# Shaping a minibinder for a DUF1569 domain-containing protein

A phenylalanine stood out at this site, its ring set in a helical stretch rich in leucine, isoleucine and valine. It belonged to our target, a DUF1569 domain-containing protein, which was paired with a helical minibinder of 72 residues. Every structure and outcome here was computed, and none was measured in an experiment.

Target sequence: MKTIFDLSAAKEILGRIDQLNQDVQPGWGRMNAAQMLAHCSSFQDIATGKARSSRSLLGILVGKFAKPIFYNDKPLPRNMSTIPSMMIVDTREFEVEKEKLKQNILTIQREGLKNGAFPHPFFGRLTSEEWGKGIYKHLDHHLKQFGV

Starting binder: SEEELKERLAMEAIEEFQKGGSFSEEVEKKLAKLFRLRGLEDTKKNIEENADTEEDAEEAMAAAEKILEEYQ

Computed backbone of the complex, before any changes:
Amino acid sequence: MKTIFDLSAAKEILGRIDQLNQDVQPGWGRMNAAQMLAHCSSFQDIATGKARSSRSLLGILVGKFAKPIFYNDKPLPRNMSTIPSMMIVDTREFEVEKEKLKQNILTIQREGLKNGAFPHPFFGRLTSEEWGKGIYKHLDHHLKQFGV
Amino acid sequence: SEEELKERLAMEAIEEFQKGGSFSEEVEKKLAKLFRLRGLEDTKKNIEENADTEEDAEEAMAAAEKILEEYQ
């Protein structure tokens, strides 16, 4: 699996983000491009500890053995990547969210996770490596959602 | 097999989480089967290892006990 901590992977993601504009329509789901960018930033804020998310009861019960099924090279099903508490439903400014996400990615790639890994709402505590792979997979999924 | 059950349960549980985290009847039945196969003590140990707070562990344990009671 690719990890966002690899410079080549981060550059790939940044280049794909640059292909977006505010009018690109999603292949599935209800978020517009600006909302998708904000959603990706919000997920990364959980990883860095800037935001908190409640743990899923399902995740506590099954997350330990569900982790290997998620952390593989198979693509995510289209309906599998959105955390419900991270749905963005308000209006967002495309260029603001684009720049914010790009800076978040650069900071994470350059600095890693400064204060250790914070718990994933479904999987619980992840290693730094697992977070790096998860962030890339989440970004890749949503970029594919928008055809990039 | 237990491994096959875990795989199906994992995929269905992730899907239910994305839908809002409610337990479907099918997920609960599979959870009950897994809890019976592993036993209550192993289930408790896994919950304690995966929960981040005592409150979360207690809530998950209560849910596991309720599922076991409801499905035998």

That phenylalanine was the target's F65, and at the start the binder's K6, L9, A10 and L34 gathered around it. The target also presented two positive side chains, R55 and K64, and loops carrying M80, F122 and F123. In each round, edits were made to the current lead, meaning the best design so far, and judged against it.

## 1. E15L

With E15L, in the binder's first helix, predicted affinity was about the same. Glutamate had made a hydrogen bond to the target's N79, whereas leucine leaned on neighbouring M80. Trading a polar contact for a greasy one apparently came out even, and the starting design remained the current lead.

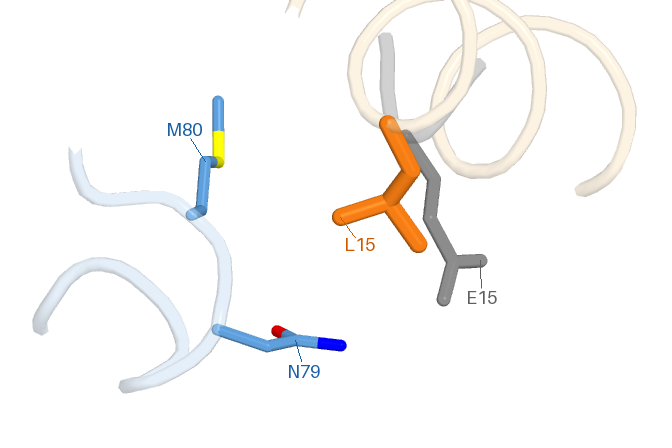
E15L beside target N79 and M80, with the old side chain gray, the new one orange and target residues blue. These views use one predicted model apiece and draw its polar contacts as dashes; some don't hold up in repeat predictions, and the text doesn't count them.

## 2. Q18F

A turn further along, Q18F was predicted to be tolerated, without a gain worth keeping. The ring held on to target M80 and reached I83, but could not make glutamine's hydrogen bond to the M80 backbone. Other contacts along the first helix came and went, and the changes may have cancelled.

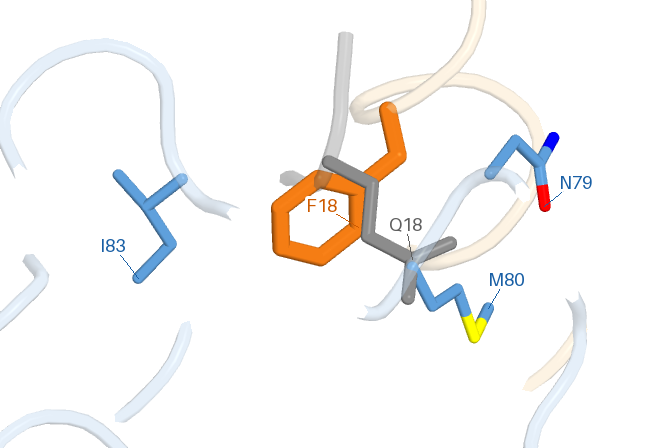
Q18F with target N79, M80 and I83, the old binder overlaid on the new pose.

## 3. A51T

The loop edit A51T left computed binding essentially unchanged and was set aside. Both alanine and threonine only grazed target R55 and I60. The binder's D52 gave up its salt bridge to target R55 and touched R125 instead, which suggested that this charge pair was dispensable.

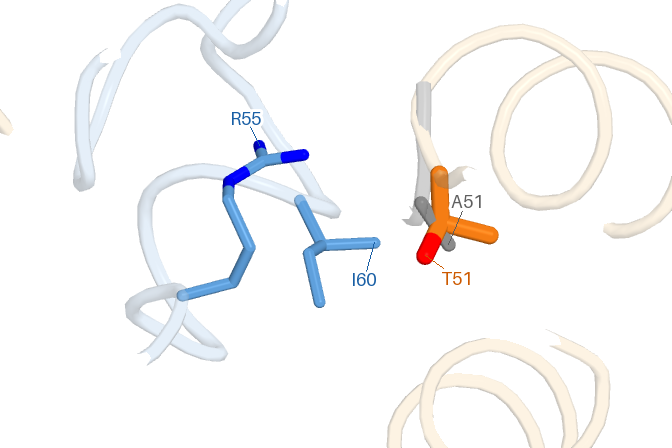
A51T near target R55 and I60.

## 4. A13L, S22M and A60I

Together, A13L, S22M and A60I made a far poorer predicted binder, and all were dropped. Binder A13 and S22 had sat at the edge of contact, while A60, in the fourth helix, lay against the target's I60. The variant could not be placed reliably on the target. Extra bulk at an already close contact might have caused crowding, but no single edit could be blamed.

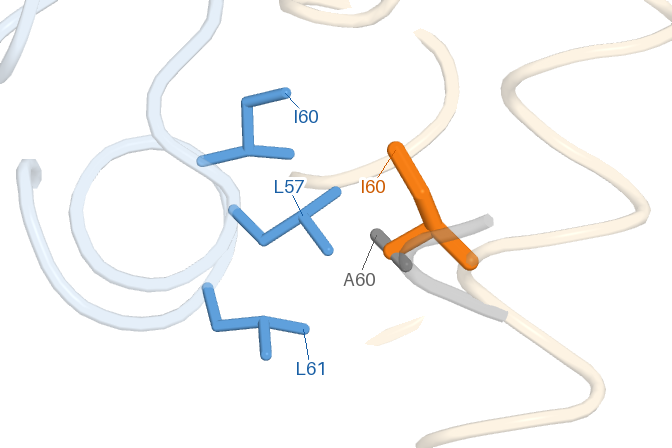
The binder's A60I with target L57, I60 and L61.

## 5. E15Q

E15Q made no appreciable difference to predicted affinity, so the current lead stood. The hydrogen bond to target N79 disappeared, and glutamine found no lasting partner. As with leucine at this position, the bond seemed to be worth little.

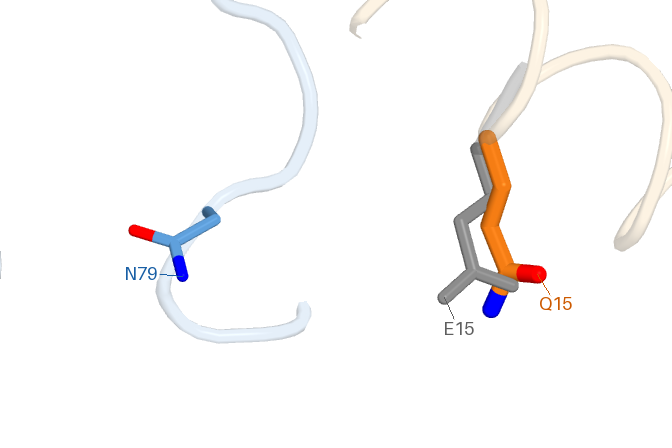
E15Q and target N79.

## 6. A13I

Predicted affinity increased with A13I, in the first helix. Alanine had scarcely reached target L58, V62 and F122, but isoleucine settled against V62. Binder I14 also gained V62 and binder F17 gained L58, although binder L9 lost its contacts. The branched side chain probably filled space over this hydrophobic patch, and the variant became the current lead.

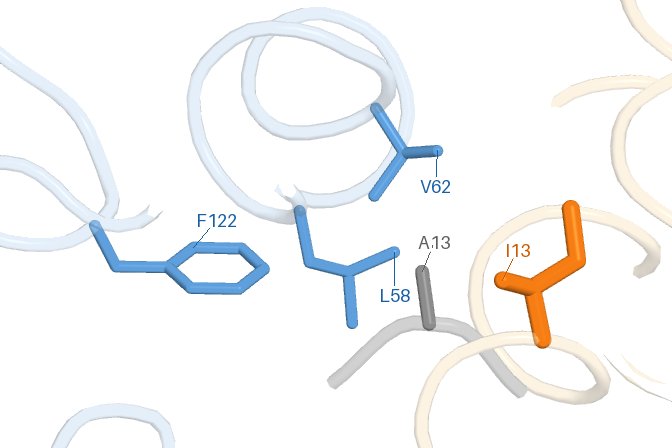
A13I among target L58, V62 and F122.

## 7. L31F

Computed binding went down with L31F, in the second helix, and leucine stayed. It had rested on target L61, while phenylalanine touched L58 and V62 as well. The contacts alone did not explain the decline. Perhaps the rigid ring fitted this space less comfortably, despite touching more of the target.

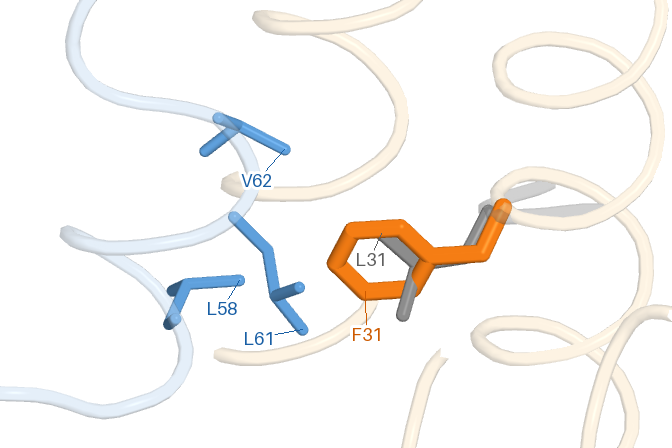
L31F facing target L58, L61 and V62.

## 8. F17Y, N46W and E59L

The combination of F17Y, N46W and E59L was predicted to be neutral and was not adopted. Each position kept its target partners: L58 for binder position 17, K64 and F65 for position 46, and a glancing touch of L57 for position 59. Even tryptophan, placed in the third helix, reached nothing new.

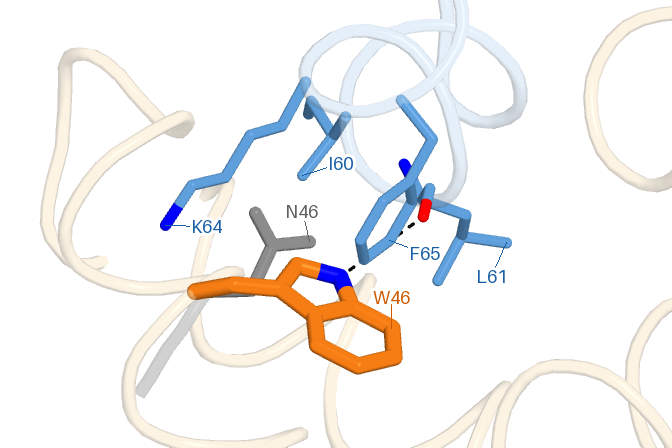
N46W with target I60, L61, K64 and F65.

## 9. M11Q, I14L and Q18M

Predicted affinity was lower after M11Q, I14L and Q18M, all in the first helix, so none was retained. Binder position 11 lost target M80, position 14 exchanged target V62 for F70, and position 18 lost a hydrogen bond to the backbone of target S81. The binder's I13 also slipped off V62. Poorer coverage of that valine was a plausible cause, though the edits could not be separated.

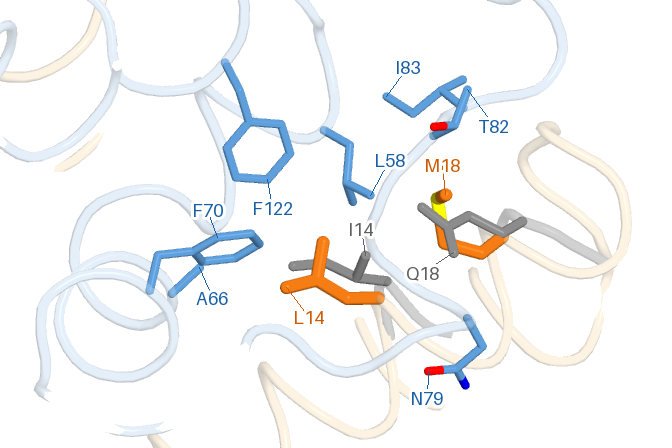
I14L and Q18M with target L58, A66, F70, N79, T82, I83 and F122.

## 10. R38Q

R38Q, in the second helix, gave a better predicted binder. Arginine had lain against target F65 while holding its positive charge close to target K64. Neutral glutamine preserved the F65 contact and presumably relieved the repulsion. The gain came even though binder E49 lost its salt bridge to K64, and Q38 joined I13 in the current lead.

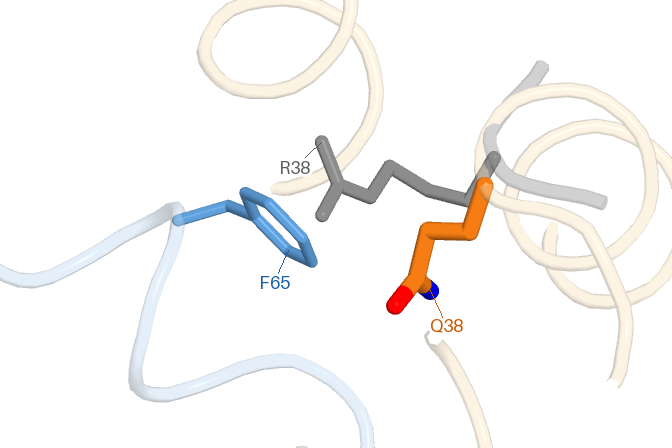
R38Q next to target F65.

## 11. M11K

Computed binding held roughly steady with M11K, which was not carried forward. Methionine had spanned target I69, F70 and M80, whereas lysine kept only I69, likely through the hydrocarbon part of its side chain. The wider reach of methionine appeared to be optional.

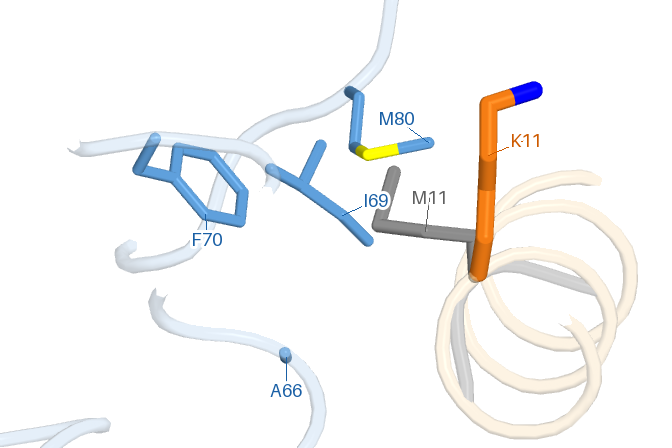
M11K with target A66, I69, F70 and M80.

## 12. F23P, Q38R and N46G

F23P, Q38R and N46G were predicted to be severely damaging as a set, and the current lead was unchanged. From a binder loop, F23 had covered target L57, L58 and L61, and proline held none of them. Arginine brought positive charge back beside target K64, which glycine at position 46 now hardly reached. Round 10 argued that the arginine contributed. Uncovering the leucines and putting flexible glycine in a helix may have added to the loss.

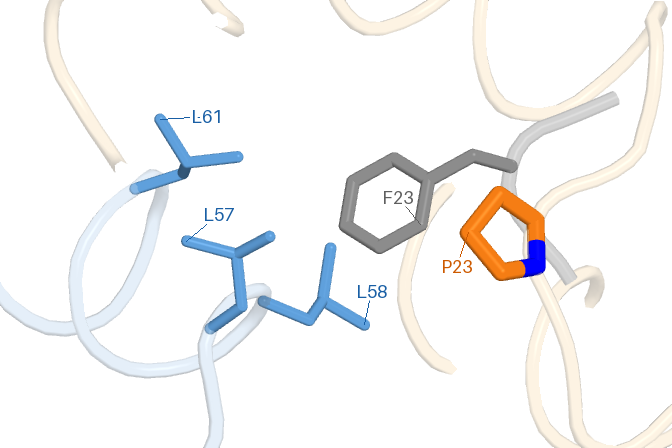
F23P with target L57, L58 and L61.

## 13. F17I

With F17I, predicted affinity decreased, and phenylalanine was retained. Either side chain touched target L58, but elsewhere binder I13 lost target V62 and binder L31 lost target L61. The aromatic ring may have helped seat these neighbours, an idea consistent with the neutral result for the set containing F17Y.

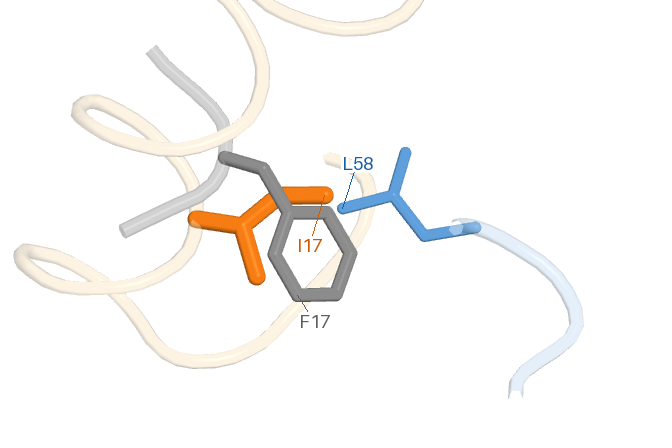
F17I beside target L58.

## 14. E59L

On its own, E59L in the fourth helix left predicted affinity about where it was. Glutamate had only brushed target L57, and leucine made no persistent contact. This position seemed too peripheral to use a hydrophobic side chain, and the edit was left behind.

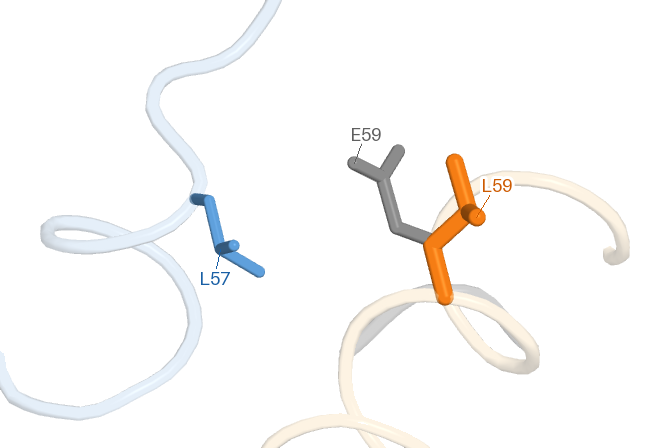
E59L near target L57.

## 15. K6A

K6A, early in the first helix, was predicted to be tolerated but did not displace the current lead. Alanine met target F65 just as lysine had, suggesting that neither lysine's length nor its charge mattered much there.

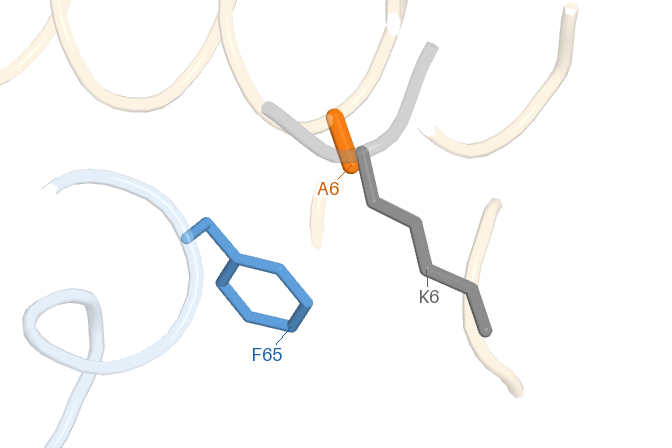
K6A and target F65.

## 16. K6F, L34Y and N50M

Computed binding went up with K6F, L34Y and N50M, and all three were kept. Both new aromatic rings lay against target F65, with Y34 also maintaining contact with target V62. In the third helix, M50 preserved the backbone hydrogen bond to target R55 and extended across target I60, G63, K64 and F123. Binder E49 regained its salt bridge to K64 as well. Methionine's added burial was an attractive explanation, but the credit belonged to the set.

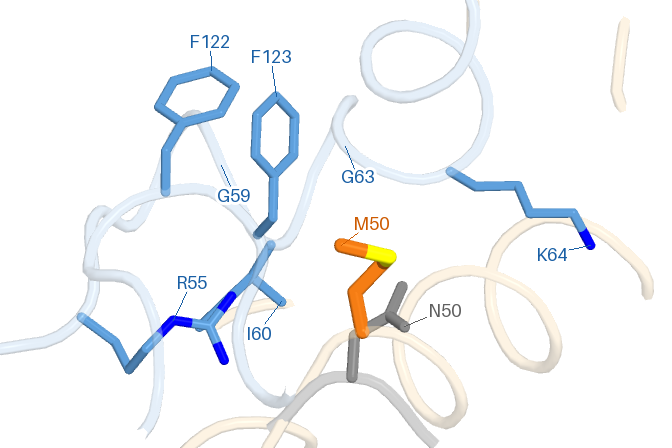
N50M with target R55, G59, I60, G63, K64, F122 and F123.

## What the predictions favored

The best design came from round 16 and carried K6F, A13I, L34Y, R38Q and N50M. Its predicted affinity was far higher than that of the start, and its interface was modelled with confidence.

Final binder: SEEELFERLAMEIIEEFQKGGSFSEEVEKKLAKYFRLQGLEDTKKNIEEMADTEEDAEEAMAAAEKILEEYQ

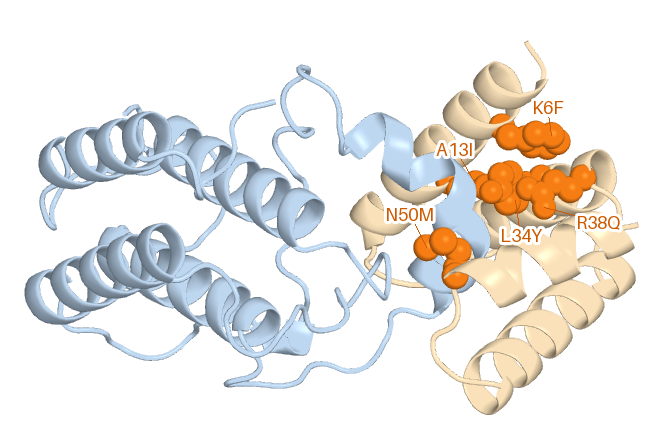
The whole final complex, with the target pale blue, the binder pale orange and side chains that differ from the start as orange spheres.

The predictions favored a well-fitted hydrophobic cover over the target's helical stretch. Binder I13 and I14 supplied branched side chains for target V62. Aromatic F17 and F23 on the binder covered target L58, while binder F23, L31, F35 and I47 surrounded target L61. Around target F65, the best design placed a small A10 and the rings of F6 and Y34. Those rings were favored as a group with M50, whose long, flexible side chain reached target F123.

Near target K64, the predictions preferred neutral glutamine to arginine at binder position 38. Polar links completed the interface, from binder Q18, E49 and D52 to target S81, K64 and R55 respectively, though neither salt bridge appeared essential. Binder positions 11, 15, 51 and 59 accepted the single edits tried.

The predictions argued against phenylalanine at binder position 31, isoleucine at 17 and arginine at 38. Less certainly, since these came in groups, they discouraged removing the ring at 23, replacing the isoleucine at 14 or enlarging the alanine at 60. Overall, they favored hydrophobic side chains shaped to the available space, with positive charge kept away from the target's K64.